The target is a DUF4097 family beta strand repeat-containing protein from Bacillus.

Target sequence: MNYKTTSGDIDLLQDNQNEEIDIVTTSGSVSVEYQKEPASLAVDFQADSGDASVNLDQILYKEKSEHRIVGYVGDSGISNHLKVRTTSGDIELN

Starting antibody Fv, numbered sequentially along each chain: VH: QVQLQQSDAELVKPGASVKISCKASGYTYDNDGIHWAKQKPEQGLEWIGYIDIDTGKSKYNEKFKGKATLTADKSSSTAYMQLNSLTSEDSAVYFCKRTVGGHWGQGTTLTVSS VL: DIQMTQSPASLSVSVGETVTITCRASENISFLLAWYQQKQGKSPQLLVYAADVLEDGVPSRFSGSGSGTQYSLKINSLQSEDFGSYYCQHSYTTPWTFGGGTRLEIK

Here is the predicted structure of the unmutated complex.
Amino acid sequence: MNYKTTSGDIDLLQDNQNEEIDIVTTSGSVSVEYQKEPASLAVDFQADSGDASVNLDQILYKEKSEHRIVGYVGDSGISNHLKVRTTSGDIELN
Amino acid sequence: QVQLQQSDAELVKPGASVKISCKASGYTYDNDGIHWAKQKPEQGLEWIGYIDIDTGKSKYNEKFKGKATLTADKSSSTAYMQLNSLTSEDSAVYFCKRTVGGHWGQGTTLTVSS
Amino acid sequence: DIQMTQSPASLSVSVGETVTITCRASENISFLLAWYQQKQGKSPQLLVYAADVLEDGVPSRFSGSGSGTQYSLKINSLQSEDFGSYYCQHSYTTPWTFGGGTRLEIK
């Protein structure tokens, strides 16, 4: 699934863990919430001039800074992803 | 222990259909699914599609739409793949695989012979 | 679809050698790459997931690396039980394609 916007916040409540999700905004913040914590999920966030955060207890990071998060949840066999890029907005995963 | 038990090998005639089963045990099915792959000798592995056992939602490789139909029975924790209008090109080993983790079924050999 | 180009297609090597197998994705797959070993007549077995994470129980002579479009599996000090076929697979977007495989034979 692909979401693209120029201006406007995206709030996504996700009820299916088996979706590949790509989100691109220019001047909007992105908030994603899974109704249930994913058993398997790859995360790739880039907030050029905003903050990126992930509030998943089991996340393991390959890269983490205020603007960039690359990480995953899952013991083995990662097969799902959430990719988010903003130019001037925050990214939050709960 | 996570286990994926597939149905036995099949020998069928061209034009027939078969239904291959994959029974899952030893884990919760929450937010997980079963993938299917085809392996012909000398040709490697092809991804067919997946099905979520809980919801019945599925996705297919476009190449296999119309050839394969994926279904699931939540009460028996069993995923099924039906292959239709069989030809010799469908002769292969078919595997099921759990989405999360590295667990595969043992494979089901399908031989389509006139 | 994302194509996975795996090389070499086959390799004949001696026990004790170091082997590197590569996979190139036709577009960025963000570390969502797994490596499988398959013995003849058996199911594939997961070796590495998330590009560089070794599956529990896999010998430490196996290691994965890479990011973006370029990925490698390395086997240090090859053992006789390591012969067989090796496959990469991406899981970035459907269809989740496999590499063409590498047949590793003992010389």

Every structure here is computed, and each verdict on binding is a prediction drawn from those models rather than a measurement.

Do valine in place of light Phe31 and tryptophan in place of light Tyr49 improve binding to the target?

Prediction: No, they make it far worse. In the starting design, our first reference, Phe31 rests against target Ala42, Lys62, Val70 and Tyr72, and Tyr49 against target Asp75 and Ser76. The mutant has no reliable modelled pose. Valine may cover too little surface, or tryptophan may be too bulky.

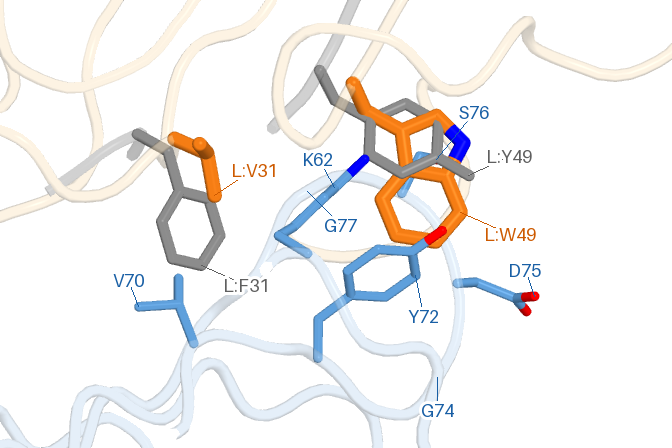
Tryptophan in place of light Tyr49 and valine in place of light Phe31 near target Lys62, Val70, Tyr72, Asp75 and Ser76, with old side chains gray, new ones orange and target residues blue. Here and below, any dashes link polar atoms that lie close in one sampled model; the description keeps to bonds found in a majority of the models.

Is the mutant with glutamine in place of heavy Val100 and tyrosine in place of light Ser91 worse at binding than the reference?

Prediction: No, it's better, and it becomes the reference. Val100 only grazes the target, whereas Gln100 lies against target Ser40 and Asp75 and hydrogen-bonds to the Asp75 backbone. Tyr91 gives up serine's bond to the target Ile78 backbone, but also bonds to the Asp75 backbone and covers Ser76 through Ile78. Longer polar side chains seem to suit this loop, though either could be responsible.

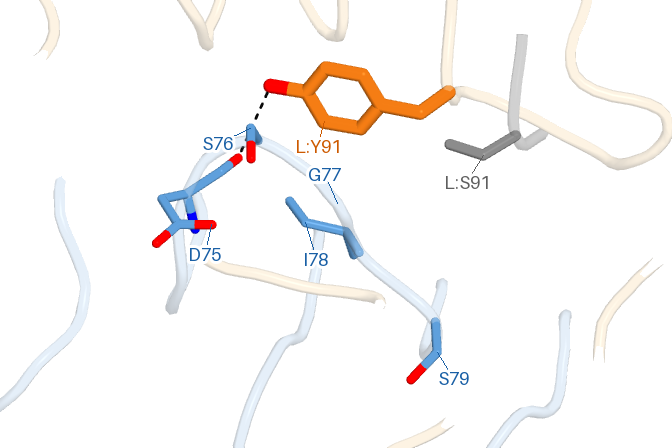
Tyrosine in place of light Ser91, beside target Asp75 through Ser79.

How does aspartate in place of heavy Asn31 change binding?

Prediction: It leaves binding about as is. A simple contact with target Lys36 becomes a salt bridge, perhaps worth little because both charges must shed water to pair. The reference keeps asparagine.

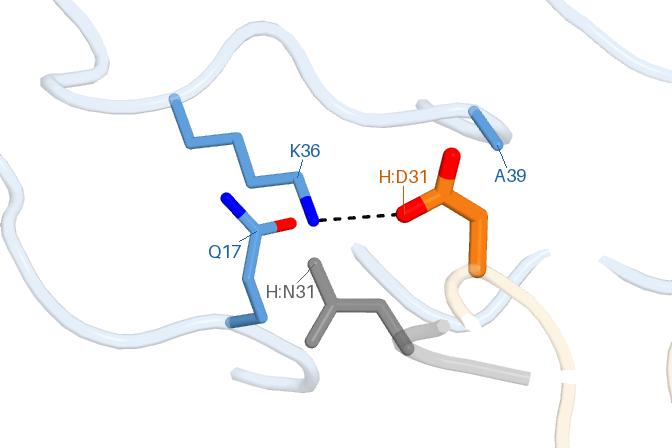
Aspartate in place of heavy Asn31, near target Gln17, Lys36 and Ala39.

Does the mutant with asparagine in place of heavy Thr55 bind more tightly than the reference?

Prediction: No, about as tightly. Neither residue makes lasting contact with the target, and the loss of heavy Lys57's bond to the target Gln17 backbone has little apparent effect. Threonine stays.

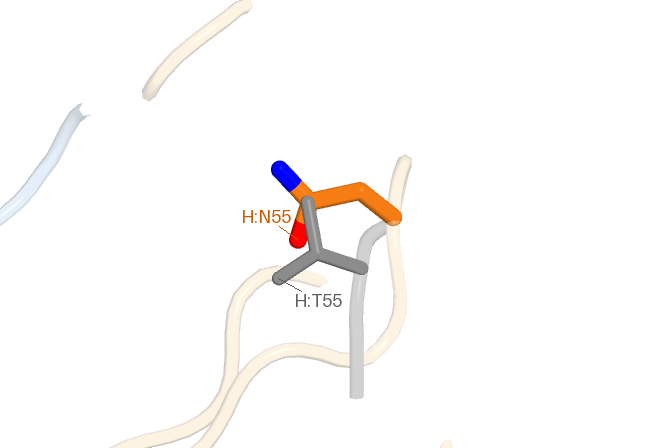
Asparagine in place of heavy Thr55, with no target residue close enough to show.

Is the mutant with glutamate in place of heavy Asp30 and tyrosine in place of heavy Gly101 going to bind worse?

Prediction: Yes, far worse. In the reference, Asp30 pairs with target Lys36, and the Gly101 backbone bonds to target Asp75. The mutant cannot be placed with confidence. Glutamate preserves the charge, so crowding by tyrosine is the likelier cause, although it is not tested alone.

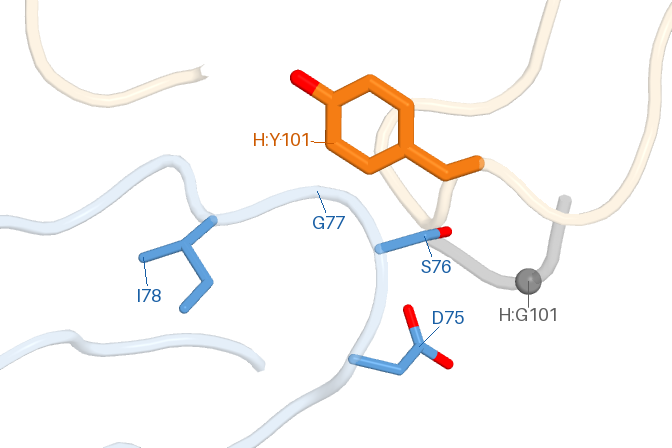
Tyrosine in place of heavy Gly101, laid onto the reference pose beside target Asp75 through Ile78.

True or false: alanine in place of heavy Gly101, with threonine in place of light Ser30, would favor binding.

Prediction: False; they would disfavor it. Ala101 loses the backbone bond to target Asp75 and only brushes Ser76, and the pose shifts. Light position 30 skims target Asp44 and Val70 either way. Both Gly101 mutants hint that there is little room for a side chain here.

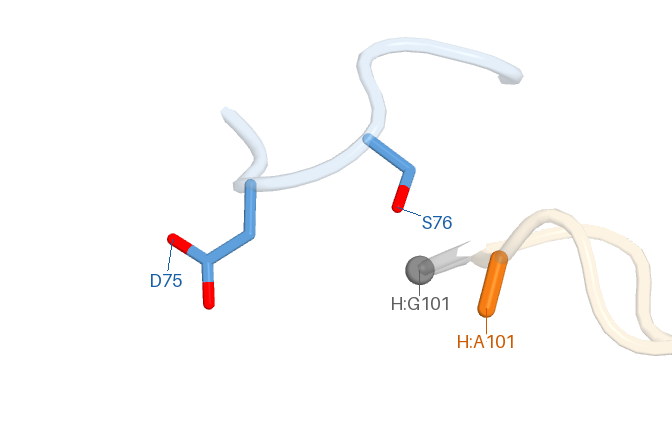
Alanine in place of heavy Gly101, near target Asp75 and Ser76.

Do tyrosine in place of heavy Lys57 and histidine in place of light Tyr92 improve binding?

Prediction: No, they make it worse. Lys57 bonds to the backbone of target Gln17 and Asn18 and forms a salt bridge with Glu19, while uncharged tyrosine engages only Asn18. His92 loses the backbone bond to target His81, and light Tyr91 loses its bond to target Asp75. Any of these losses could contribute.

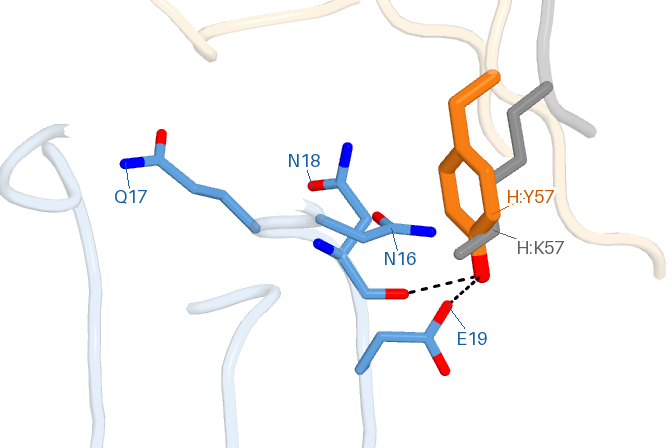
Tyrosine in place of heavy Lys57, beside target Asn16 through Glu19.

Is the mutant with leucine in place of light Phe31 and proline in place of light Thr94 worse at binding than the reference?

Prediction: Yes, far worse, and no dependable pose emerges. The reference's Phe31 spans target Lys62, Val70, Gly71 and Tyr72, a surface that may need a flat ring. The Thr94 backbone bonds to target Glu20, an interaction that proline, lacking an amide hydrogen, could disrupt.

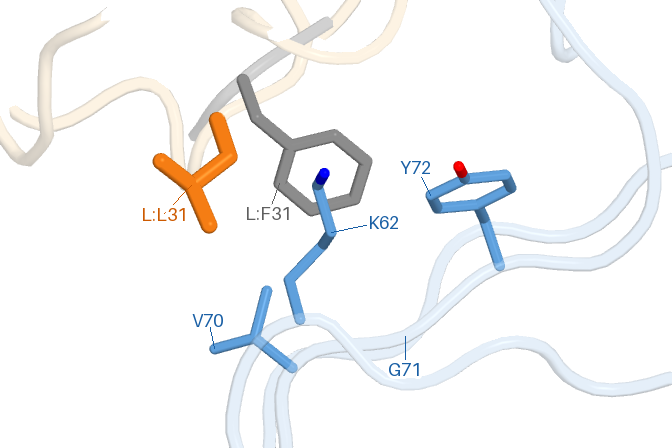
Leucine in place of light Phe31, near target Lys62 and Val70 through Tyr72.

What do phenylalanine in place of heavy Tyr50 and phenylalanine in place of light Tyr91 do to binding?

Prediction: They erode it. Each substitution removes a hydroxyl. Phe50 still touches target Asn18 but cannot hydrogen-bond to it. Phe91 loses the bond to the target Asp75 backbone and lies against Ser79 instead of Ser76 through Ile78. At least one hydroxyl probably matters.

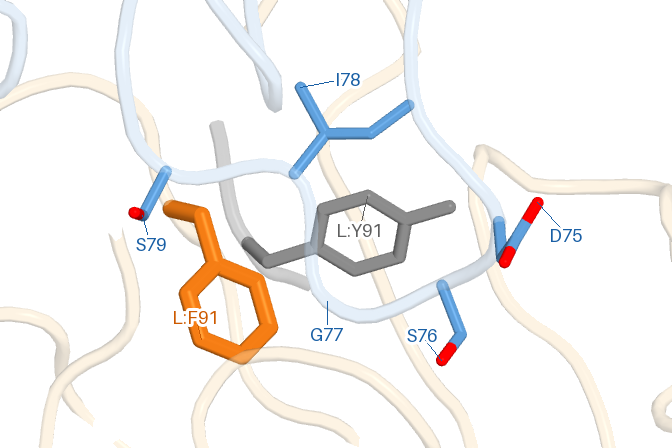
Phenylalanine in place of light Tyr91, beside target Asp75 through Ser79.

Does the mutant with leucine in place of light Ala50 bind more tightly than the reference?

Prediction: No, less tightly. Leucine keeps alanine's backbone bond to target Lys62 and its contact with Tyr72, but the pose moves. Although some new bonds form, heavy Gly101 parts from target Asp75 and heavy Thr99 from target Gly77. The extra bulk seems to nudge the antibody out of position.

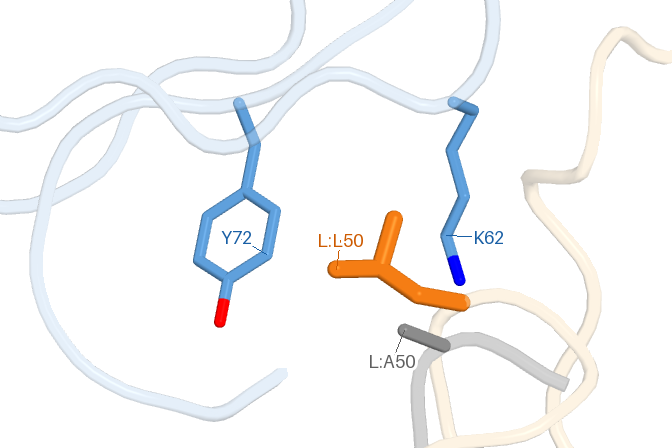
Leucine in place of light Ala50, near target Lys62 and Tyr72.

Is the mutant with serine in place of heavy Asp52 going to bind worse?

Prediction: No, about equally. Aspartate hydrogen-bonds to target Asn18, which the shorter serine hardly reaches. That bond appears dispensable, perhaps because heavy Tyr50 and Lys57 also hold Asn18. The reference is unchanged.

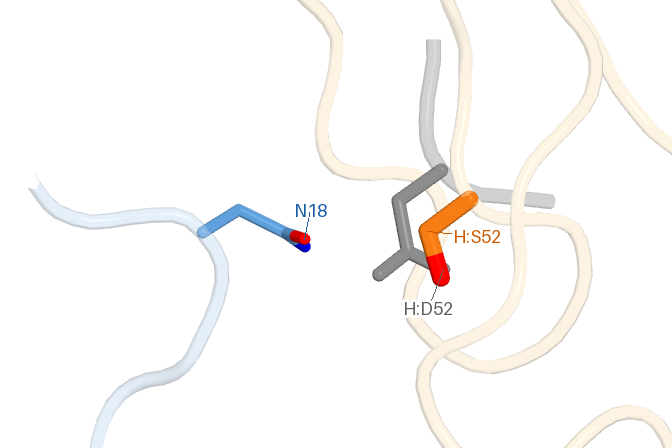
Serine in place of heavy Asp52, near target Asn18.

True or false: glutamate in place of heavy Thr99, with histidine in place of light Glu55, would favor binding.

Prediction: True, by a wide margin, and this mutant becomes the reference. Thr99 merely leans on target Gly77. Glu99 adds a backbone-to-backbone bond there and hydrogen-bonds to both the side chain and backbone of target Ser79, while light Trp96 settles against target Ile78 and Ser79. Light position 55 has no stable contact before or after. The contacts point to glutamate's reach and ability to accept hydrogen bonds, but histidine may help indirectly.

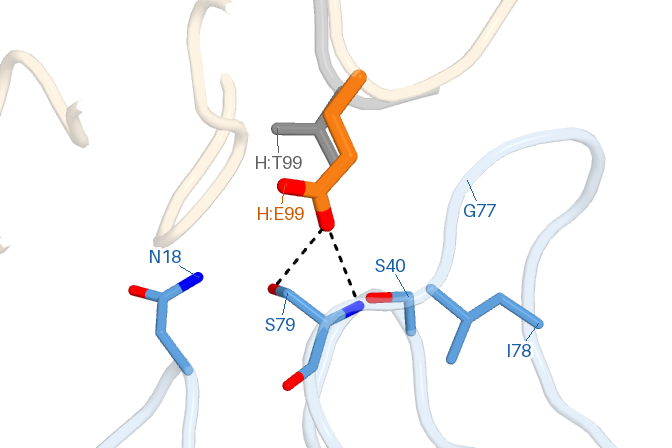
Glutamate in place of heavy Thr99, among target Asn18, Ser40 and Gly77 through Ser79.

Do proline in place of heavy Lys97 and serine in place of light Asp52 improve binding?

Prediction: No, they make it far worse, and the pose becomes uncertain. Serine cannot keep aspartate's salt bridge to target Lys62. Lys97 has only a glancing contact with target Ser76, but proline could distort the base of the third heavy-chain binding loop.

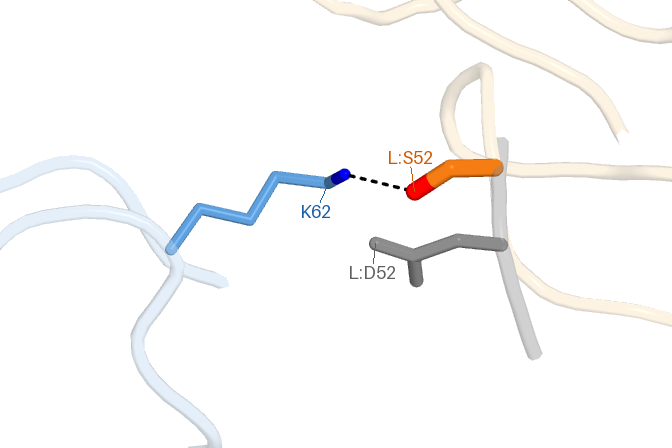
Serine in place of light Asp52, near target Lys62.

Is the mutant with aspartate in place of light Tyr49 and valine in place of light Tyr91 worse at binding than the reference?

Prediction: Yes, far worse. Tyr49 covers target Asp75 and Ser76; aspartate gains a bond to target Tyr72 but puts a negative charge beside Asp75. Val91 touches target Ser76 and Gly77 and makes a backbone bond to Ile78, yet loses the bonds to Asp75 and His81. Repulsion and lost anchoring may both contribute.

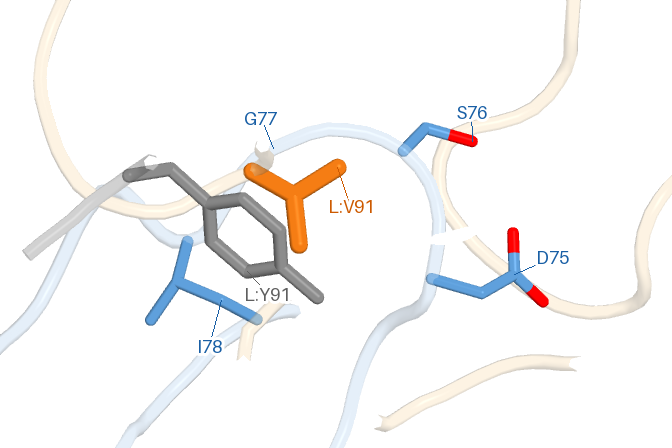
Valine in place of light Tyr91, beside target Asp75 through Ile78.

How do serine in place of heavy Asp52 and tryptophan in place of light Asp52 change binding?

Prediction: They erode it severely. Heavy position 52 goes from a faint contact with target Asn18 to none that persists. Light Trp52 lies against target Lys62 but cannot form the salt bridge. Since the serine alone is neutral in the previous reference, the light-chain substitution is the likelier cause.

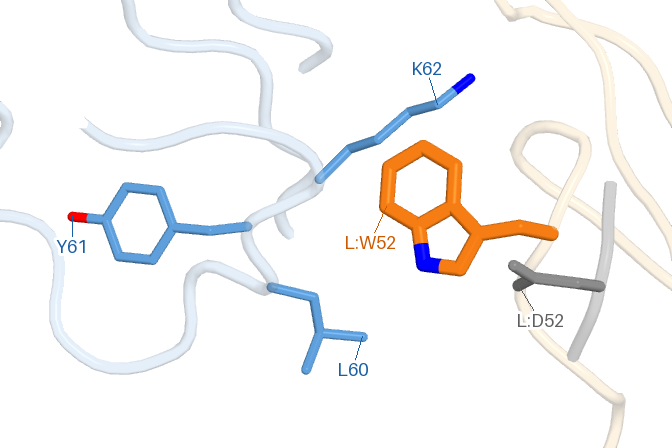
Tryptophan in place of light Asp52, beside target Leu60 through Lys62.

Does the mutant with valine in place of heavy Gly33 bind more tightly than the reference?

Prediction: Yes, more tightly, and it becomes the reference. Glycine makes no sustained contact, and valine only brushes target Asn18 and Ser79. The benefit may be indirect: heavy Lys97 now bonds to target Ser76, and heavy Glu99 bonds to target Ser40 and presses against Ile78.

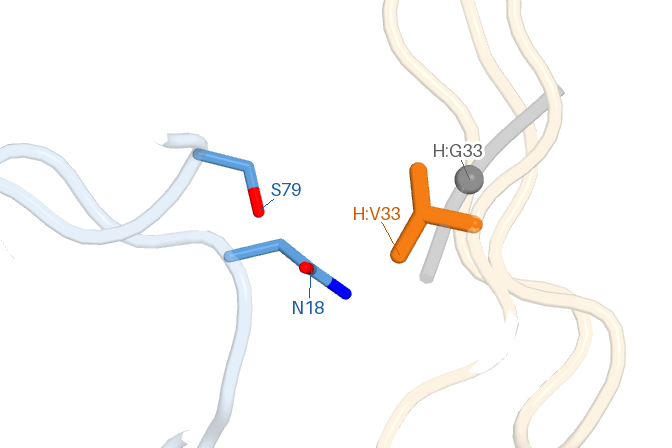
Valine in place of heavy Gly33, near target Asn18 and Ser79.

This mutant is the best design overall, with a confidently modelled interface and far better predicted binding than the start. It carries heavy Val33, Glu99 and Gln100, and light His55 and Tyr91.

Final sequence: VH: QVQLQQSDAELVKPGASVKISCKASGYTYDNDVIHWAKQKPEQGLEWIGYIDIDTGKSKYNEKFKGKATLTADKSSSTAYMQLNSLTSEDSAVYFCKREQGGHWGQGTTLTVSS VL: DIQMTQSPASLSVSVGETVTITCRASENISFLLAWYQQKQGKSPQLLVYAADVLHDGVPSRFSGSGSGTQYSLKINSLQSEDFGSYYCQHYYTTPWTFGGGTRLEIK

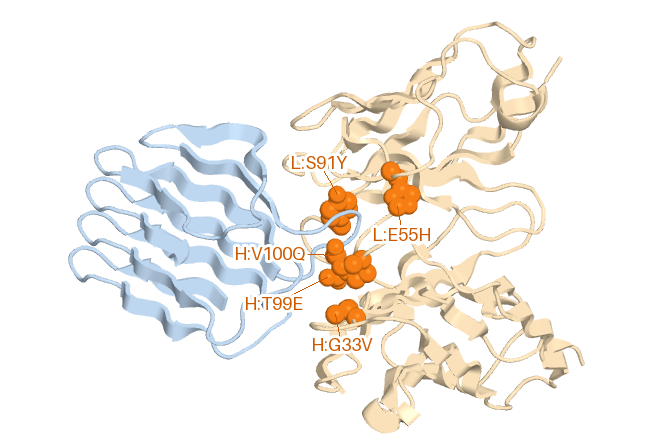
The final complex, with the target pale blue, the antibody pale orange and side chains that differ from the start as orange spheres.

What does this target want from a binder?

The predictions favor hydrogen bonding along the target loop from Asp75 to Ser79, supplied by heavy Glu99, heavy Gln100 and light Tyr91, with glycine at heavy 101 and valine nearby at heavy 33. Around target Lys62, Val70 and Tyr72, they favor an aromatic ring at light 31, a small residue at light 50 and a negative charge at light 52. At target Gln17 through Glu19, they favor heavy Tyr50's hydroxyl and heavy Lys57's positive charge.

They disfavor added bulk at light 50 or heavy 101, replacing light Tyr49, especially with an acid beside target Asp75, and proline at light 94 or heavy 97. Most of these preferences come from paired substitutions, so each position's share remains an inference.